# Fitting an antibody to a DUF4162 domain, mutation by mutation

The target is a DUF4162 domain-containing protein from the bacterium *Ktedonobacter* sp. The binder is an antibody Fv, a heavy-chain and a light-chain variable domain, with each chain numbered sequentially from its first residue.

Target sequence: MRSSSRWEVEAANPEQVCRLLAQVPILRSVTIEQGLVVIDAPHIRGRDLIHYLAQNNIWPESVRRGEEDLEHIFLRLTDKEAGL

Starting design: VH: EVQLVQSGAELKKPGESLKISCKASGYFKTREFIVWVRQMPGEGLEWMGSILVSTSKTRYSLSFEGRVTFSVDKSTTTAYLQWSSLKVSDSAIYYCAREGVPESDDDDDNPWGQGTLVTVSS VL: DIVMTQSPSSLSASVGDRVTITCRASQSVSSFLNWYQQKPGKAPKVLIYAADNLESGIPSRFSGSGSGSHFTLTISSLQPEDFATYYCQEIFNPKKYTFGQGTKVEIK

Here is the predicted structure of the unmutated complex.
Amino acid sequence: MRSSSRWEVEAANPEQVCRLLAQVPILRSVTIEQGLVVIDAPHIRGRDLIHYLAQNNIWPESVRRGEEDLEHIFLRLTDKEAGL
Amino acid sequence: EVQLVQSGAELKKPGESLKISCKASGYFKTREFIVWVRQMPGEGLEWMGSILVSTSKTRYSLSFEGRVTFSVDKSTTTAYLQWSSLKVSDSAIYYCAREGVPESDDDDDNPWGQGTLVTVSS
Amino acid sequence: DIVMTQSPSSLSASVGDRVTITCRASQSVSSFLNWYQQKPGKAPKVLIYAADNLESGIPSRFSGSGSGSHFTLTISSLQPEDFATYYCQEIFNPKKYTFGQGTKVEIK
């Protein structure tokens, strides 16, 4: 599979971070999974994400590149094939 | 391919209200922004703000906050730009555009509408 | 507000020329920058998003580079249909995404 485009952000207020990032048009998706902000962003580096968060006065506990699992990849592929 | 078709040219007087439309030819995508851009005669482009279609959450440029309202009607796949009280300085061409990262090769580009000319004169 | 300054404001070029347009931000915008093309009487269209990602359907003679506060749009071999005005736009400041003032590319 292709390189992971998944980013995981640990922050004190995940809902606030998600709301901020939800309006950034170069992010493919932004969700909360088990209290963790999960971002799909194939075209940015971790430093870009950190800089954007800091510029908006968000100081996360951690920012890390995640790994996509096969289940998430499979769901994306089947959703595309369904033509929805 | 998706097209954005904007409502026709408007001739208005100062103080009048106006609502212009931007209709998408297909359904809105899951994560889709409709952006509004102003171009004053003979000038460059000016970002007015955006609306995230899925939540109707709006962001307005500081230059336009309080002066315009964005909205979306998902059932008709139409976005709207609205003024409560027009000024002569609102005379311009107004574009809508779709914005977002493509999710697949089948996703189309980020099209722009053809523009709506708004003329405000007393 | 972030000030976006394009250079040059206009240029004259011949078909086949390599054209370089620069865009400077008054503060870092990371890679959060788009490039647009607008022909007279037409709506703009996006060429490049997030500094260097070519939009679908845009010819490969267009390329973008840069990050932080200095960005470049390059047309490797200018074609007749490329005579237009080009704009950069930062998409970093959520209170106001600012366009550059534009660069007009004219036939020599």

None of what follows has been checked at the bench: structures and binding outcomes alike are computed predictions.

In the starting model, the antibody sat on two target helices (around Leu20–Gln23 and Asp48–Asn56), the strand residues Arg28 and Ser29, and nearby loops. Heavy-chain Arg31 hydrogen-bonded to the backbone of target Ala22, Val24 and Leu27, while heavy-chain Arg59 bonded to Gln23. Heavy-chain Phe33, Glu99 and Val101 covered the stretch from Gln23 to Arg28. On the other side, light-chain Phe32 reached Val24, Ile26, Asp48 and Tyr52, light-chain Phe92 lay against His51, Tyr52 and Gln55, and light-chain Ser30, Ser31, Tyr49 and Asn53 made polar contacts with Asp48, His51 and His43.

Each mutant below was compared with the template, the best design up to that point.

## 1. Heavy chain 105; light chain 31, 32 and 49

This mutant combined heavy-chain Asp105→Val with light-chain Ser31→Met, Phe32→Ser and Tyr49→Met. It was a far poorer predicted binder, so the template stayed. Asp105 had no steady target contact, but Ser31 had bonded to Asp48, Tyr49 to His43, and Phe32 had covered four target residues. The mutant's modelled placement was too uncertain to read new contacts. Serine's small side chain probably could not replace phenylalanine's broad surface, though the four changes cannot be separated.

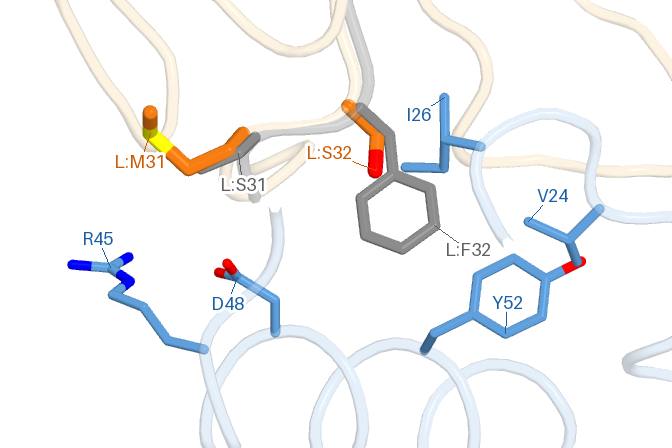
Light-chain Phe32→Ser and Ser31→Met near target Val24, Ile26, Asp48 and Tyr52, with old side chains gray, new ones orange and target residues blue. The close-ups each come from a single predicted structure, whose polar contacts are dashed; only those that persist from model to model count as bonds in the text.

## 2. Heavy chain 57 and 102; light chain 49 and 50

Next came heavy-chain Lys57→Asn and Pro102→Val with light-chain Tyr49→Asn and Ala50→Thr. The mutant scored level with the template, which was kept. Asn49 lost tyrosine's hydrogen bond to His43 and only grazed that residue, while Thr50 moved from Ile26 to pack against His43. That new contact may have offset the loss. The heavy-chain positions had only slight contacts before and after.

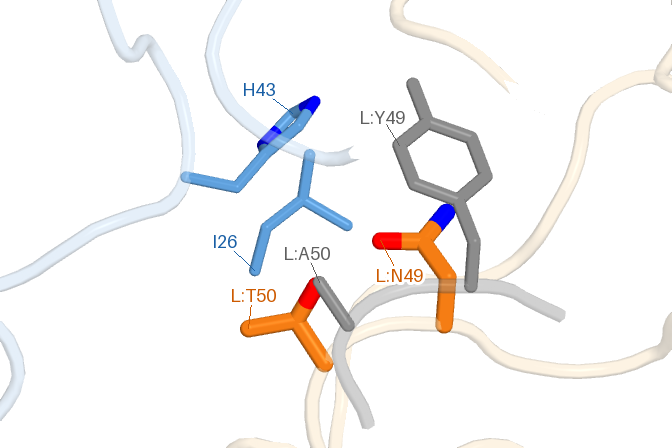
Light-chain Ala50→Thr and Tyr49→Asn beside target Ile26 and His43.

## 3. Heavy chain 31; light chain 31

Here heavy-chain Arg31→Leu was paired with light-chain Ser31→Thr. Predicted binding diminished sharply, and the template stayed. Arg31 had bonded to three target backbone positions, and leucine's side chain cannot hydrogen-bond at all, a likely reason for the drop. Threonine keeps serine's hydroxyl but is bulkier. The model could not place this mutant reliably, so the fate of the Ser31 bond to Asp48 is unknown.

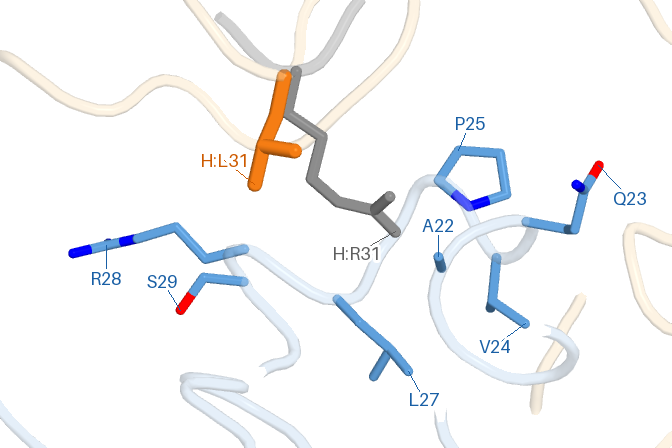
Heavy-chain Arg31→Leu near target Ala22, Val24 and Leu27.

## 4. Heavy chain 59; light chain 30

This mutant carried heavy-chain Arg59→Gln and light-chain Ser30→Tyr. It scored far below the template, which was retained. Arg59 had bonded to both the side chain and backbone of Gln23; Ser30 had sat against Asp48 and bonded to His51. Glutamine is shorter and uncharged, and tyrosine is much larger than serine, so either change could have disturbed the fit. No trustworthy pose emerged to show which did.

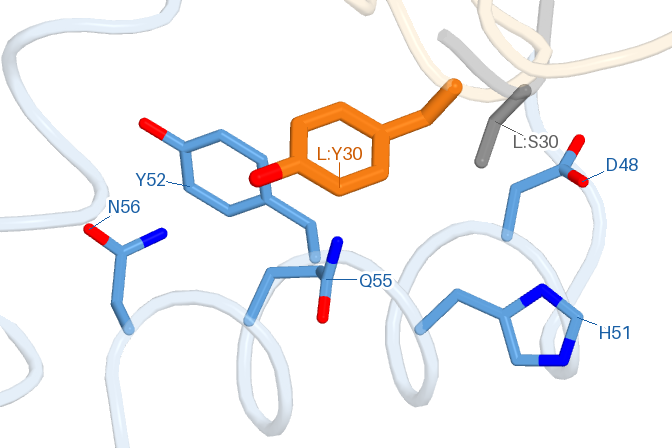
Light-chain Ser30→Tyr near target Asp48, His51 and Tyr52.

## 5. Heavy chain 52, 58, 99 and 101

Four heavy-chain mutations were made together: Leu52→Asp, Thr58→Pro, Glu99→Gln and Val101→Ala. The result was a poorer predicted binder, and the template stayed. There were gains: Asp52 formed a salt bridge with target Arg19, and Gln99 bonded to the backbone of Gln23 while still touching Pro25. But Ala101 lost valine's packing on Ile26 and Arg28, the antibody shifted, and Arg31 lost all three backbone bonds. Those losses plausibly outweighed the new polar contacts.

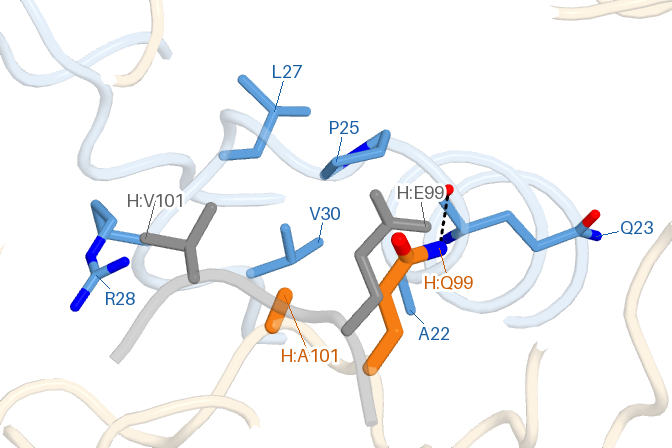
Heavy-chain Val101→Ala and Glu99→Gln near target Gln23, Pro25 and Arg28.

## 6. Heavy chain 56; light chain 94

Heavy-chain Ser56→Leu was joined by light-chain Pro94→Asn. This pair was predicted to boost binding and became the new template. Position 56 had no steady target contact with either residue. Pro94 had only brushed Tyr52 and Asn56, whereas Asn94 hydrogen-bonded to both. Asparagine's polar side chain suits those partners, which may explain the gain, although Leu56 was never tested apart from it.

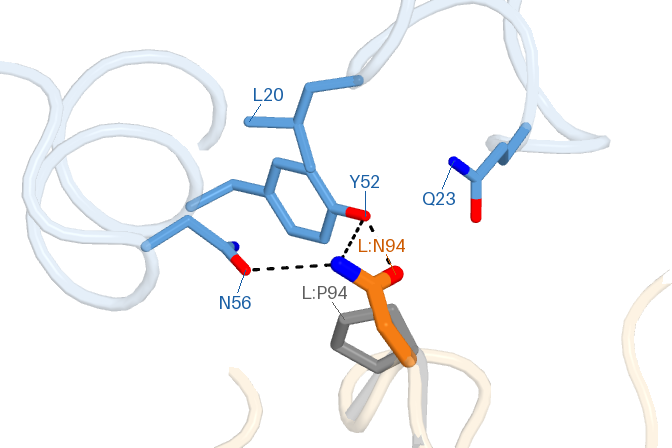
Light-chain Pro94→Asn beside target Tyr52 and Asn56.

## 7. Light chain 32 and 92

Two light-chain aromatics changed: Phe32→Leu and Phe92→Tyr. The mutant was a far poorer predicted binder, leaving the template in place. Leu32 still packed on Ile26 and Asp48 and also met Ile44, but it lost Val24 and Tyr52. Tyr92 kept His51 and lost Tyr52 and Gln55. Both changes thus gave up contact with Tyr52, and leucine's lack of an aromatic ring may have contributed.

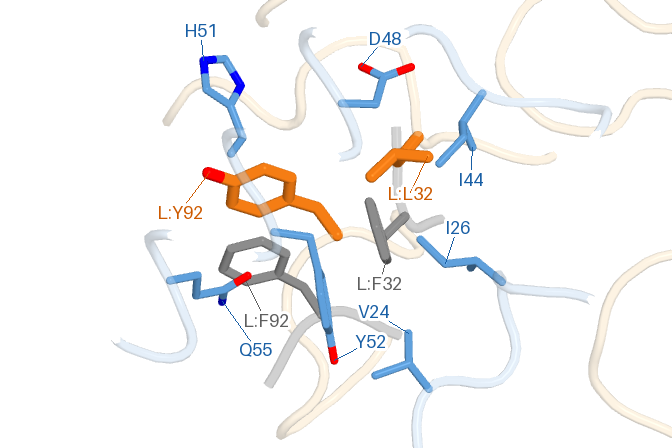
Light-chain Phe32→Leu and Phe92→Tyr near target Val24, Ile26, His51 and Tyr52.

## 8. Light chain 33 and 49

The next mutant had light-chain Leu33→Phe and Tyr49→Thr. It scored above the template and replaced it. Phe33, like Leu33, had no steady target contact. Thr49 lost tyrosine's packing and hydrogen bond at His43, touching Ile26 only lightly. On contacts alone this looks like a loss, so they do not explain the improvement.

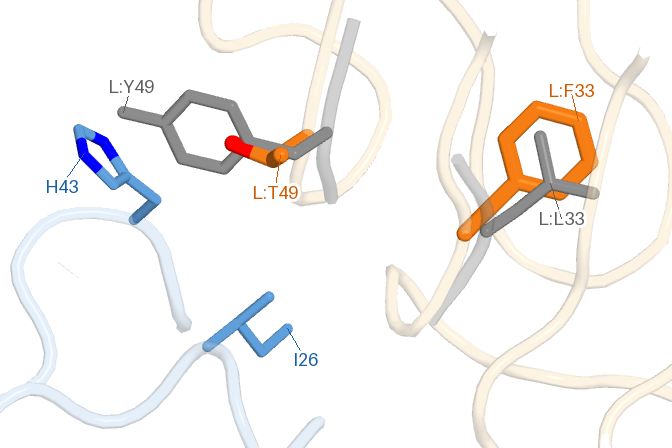
Light-chain Tyr49→Thr and Leu33→Phe, with target Ile26 and His43.

## 9. Light chain 32 and 34

Light-chain Phe32→Ser returned, this time with Asn34→His. Predicted binding fell heavily, and the template was kept. Phe32 had been covering Val24, Ile26, Ile44, Asp48 and Tyr52; Ser32 offered only a hydrogen bond to Asp48. His34 lost a light touch on Ile26. The antibody also settled in a different pose, consistent with serine being too small to fill phenylalanine's place.

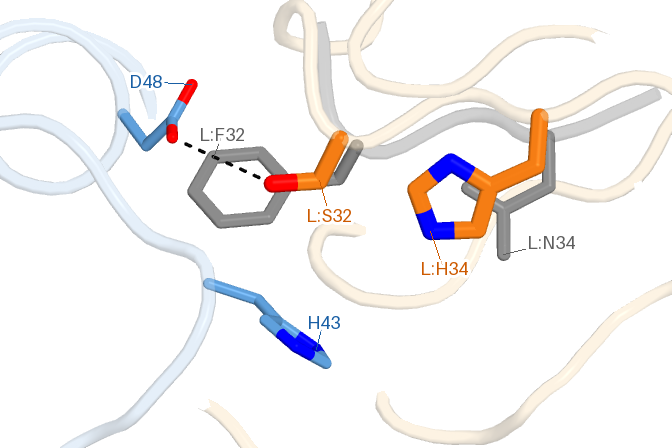
Light-chain Phe32→Ser and Asn34→His near target His43 and Asp48.

## 10. Heavy chain 31 and 102; light chain 30 and 49

This mutant joined heavy-chain Arg31→Leu and Pro102→Asp to light-chain Ser30→Tyr and Thr49→Val. It scored far below the template, which remained. Leu31 merely grazed Ala22, with arginine's three backbone bonds gone. Asp102 lost a bond between Pro102's backbone and Arg28. Tyr30 kept Asp48 and His51, and Val49 gained packing on Ile26 and His43. The extra light-chain contact evidently did not compensate, and the lost arginine bonds are a plausible cause.

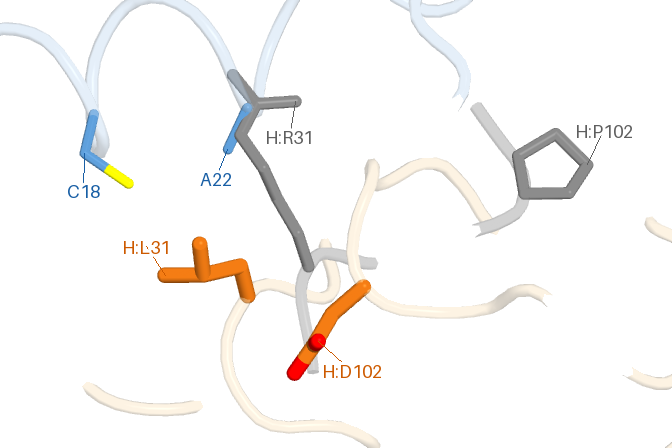
Heavy-chain Arg31→Leu and Pro102→Asp, with target Cys18 and Ala22.

## 11. Light chain 27 and 31

Light-chain Gln27→Asn and Ser31→Asn were tried together. The mutant matched the template in predicted binding, so nothing was carried forward. Asn27 lost a faint touch on Gln55. Asn31 swapped serine's bond to Asp48 for one to the backbone of His43. Asparagine is polar too, so one hydrogen bond may simply have stood in for another.

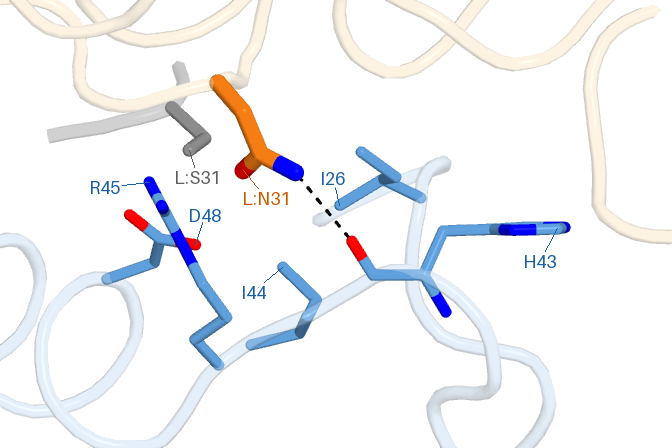
Light-chain Ser31→Asn near target His43 and Asp48.

## 12. Heavy chain 29, 58, 59 and 109

Four heavy-chain mutations came together: Lys29→Arg, Thr58→Pro, Arg59→Tyr and Asp109→Thr. This was a better predicted binder and became the template. Positions 29, 58 and 109 had no steady target contact throughout. Tyr59 gave up arginine's hydrogen bonds but still packed on Gln23, while Phe33 gained Val24 and light-chain Asn94 gained Gln23. Tyrosine's aromatic ring may suit this spot, but the gain cannot be assigned to it alone.

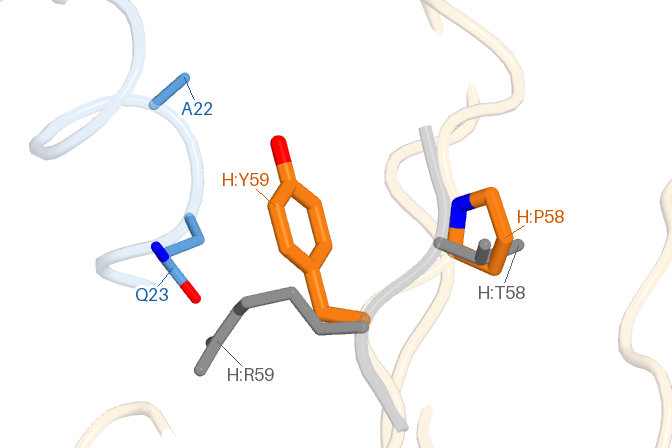
Heavy-chain Arg59→Tyr and Thr58→Pro near target Ala22 and Gln23.

## 13. Heavy chain 59 and 105; light chain 28 and 50

This mutant combined heavy-chain Tyr59→Phe and Asp105→Arg with light-chain Ser28→Thr and Ala50→Val. It was a far poorer predicted binder, and the template stayed. Phe59 packed on Ala22 and Gln23, Thr28 gained His51 and a backbone bond to Gln55, and Val50 traded His43 for Ile26 and Ile44. Meanwhile, Ser30 lost Asp48 and His51. Valine's extra bulk may have disturbed the light chain, but the contacts do not account for so large a drop.

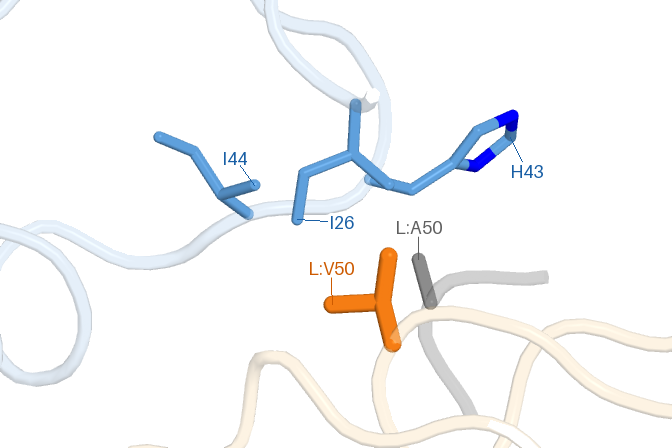
Light-chain Ala50→Val beside target Ile26, His43 and Ile44.

## 14. Heavy chain 27; light chain 27

Heavy-chain Tyr27→Arg was tested with light-chain Gln27→Tyr. Predicted binding was essentially unchanged, and the template was kept. Neither new side chain had a steady target contact; Gln27 had only skimmed Gln55. Asn94 lost its packing on Gln23. Both positions probably lie too far out to matter much.

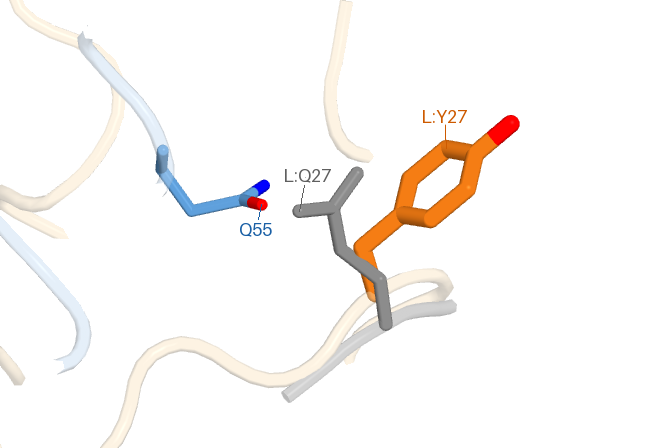
Light-chain Gln27→Tyr near target Gln55.

## 15. Light chain 34 and 49

Light-chain Asn34→Tyr and Thr49→Ile formed the next mutant. It scored on a par with the template, which was retained. Tyr34 gained packing on Ile26 and Ile49 on His43, while heavy-chain Val101 lost Leu27. The larger side chains found new surface, but perhaps only at the expense of contact elsewhere.

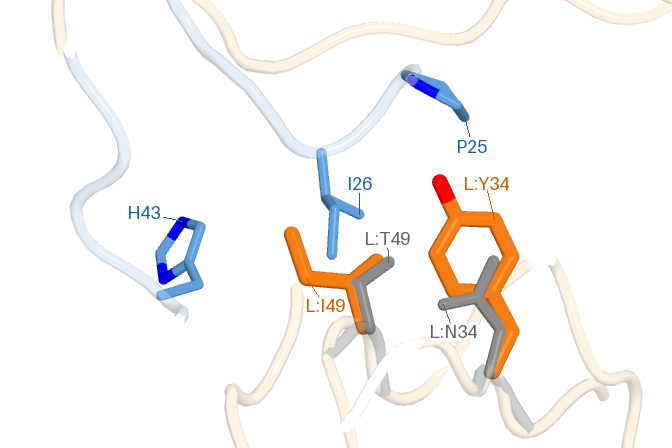
Light-chain Asn34→Tyr and Thr49→Ile near target Ile26 and His43.

## 16. Heavy chain 59; light chain 32

Here heavy-chain Tyr59→Asn accompanied light-chain Phe32→Ile. Binding was predicted to diminish greatly, so the template stayed. Asn59 had no steady contact where tyrosine had packed on Gln23. Ile32 kept Ile26, Ile44 and Asp48 but lost Val24 and Tyr52, and neighboring Phe92 left His51 and Gln55. Both replacements are smaller and lack an aromatic ring, a likely shared weakness.

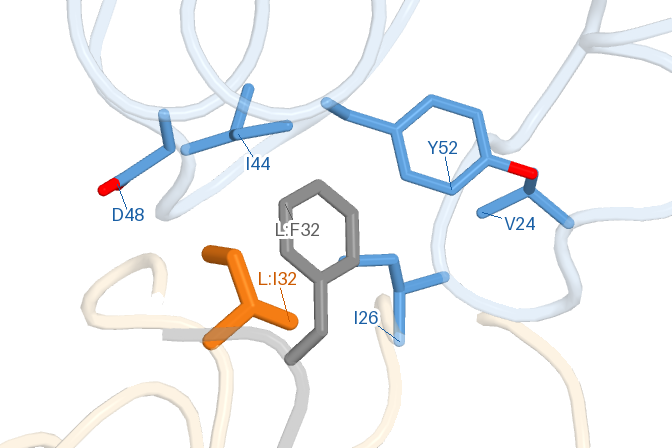
Light-chain Phe32→Ile near target Val24, Ile26, Ile44 and Tyr52.

## 17. Light chain 30 and 32

Light-chain Ser30→Phe and Phe32→Tyr were introduced together. The mutant scored far below the template, which was kept. Phe30 took over all five residues Phe32 had covered, adding Leu49, while Tyr32 was left with Ile26 and His43. The antibody shifted, and the bonds from Ser30 to His51 and Ser31 to Asp48 disappeared. A large residue at 30 probably displaced its neighbors.

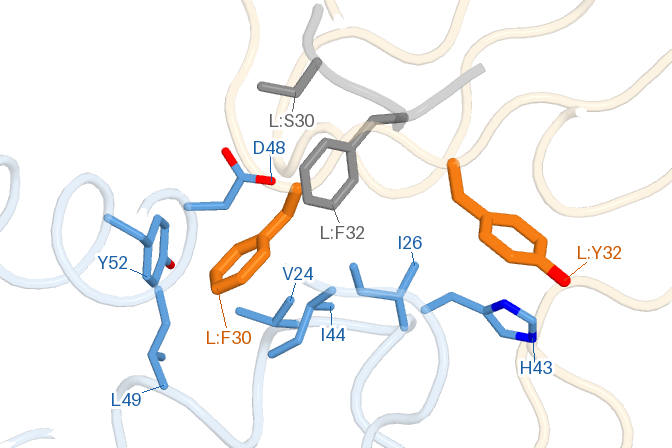
Light-chain Ser30→Phe and Phe32→Tyr near target Ile26, His43, Asp48 and Tyr52.

## What this target wants from a binder

The best design overall was the mutant from trial 12, which carried the mutations of trials 6, 8 and 12. It was a far better predicted binder than the starting design.

Final design: VH: EVQLVQSGAELKKPGESLKISCKASGYFRTREFIVWVRQMPGEGLEWMGSILVSTLKPYYSLSFEGRVTFSVDKSTTTAYLQWSSLKVSDSAIYYCAREGVPESDDDDTNPWGQGTLVTVSS VL: DIVMTQSPSSLSASVGDRVTITCRASQSVSSFFNWYQQKPGKAPKVLITAADNLESGIPSRFSGSGSGSHFTLTISSLQPEDFATYYCQEIFNNKKYTFGQGTKVEIK

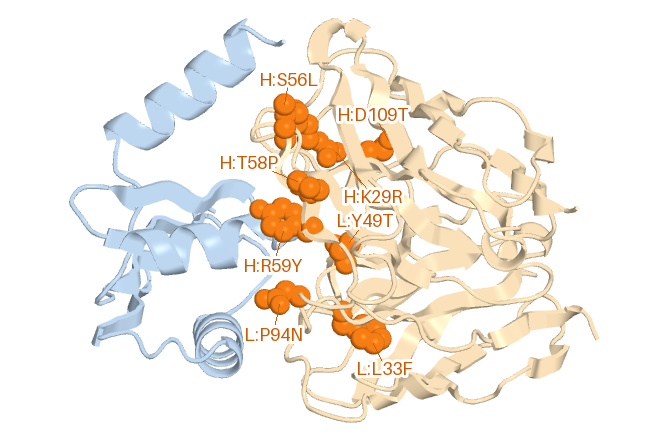
The whole final complex, with the target pale blue, the binder pale orange and side chains that differ from the start shown as orange spheres.

The predictions favor a large aromatic residue at the center of the light-chain contact. Phe32 met Val24, Ile26, Ile44, Asp48 and Tyr52, and every mutant replacing it, with serine, leucine, isoleucine or tyrosine, fell far behind, though always alongside another mutation. Phe92 supports it against His51, Tyr52 and Gln55.

On the heavy chain, they favor a long hydrogen-bonding side chain at 31, where arginine reaches the backbone of Ala22, Val24 and Leu27; both leucine mutants did much worse. Tyrosine looks best at 59, against Gln23, since mutants with glutamine, asparagine or phenylalanine there all scored far lower. Phe33, Glu99 and Val101 complete this side, though Phe33 was never varied.

Around the light-chain aromatics, small polar residues seem to fit: serine at 30, serine or asparagine at 31, and asparagine at 94 to bond Tyr52 and Asn56. Bulky aromatics at 30 are best avoided. Position 49 is more tolerant: threonine arrived with a gain, while asparagine and isoleucine changed little. At 50, alanine is the safer choice over valine. Nearly all these mutations came in combinations, so each lesson is a lead to test singly, not a settled rule.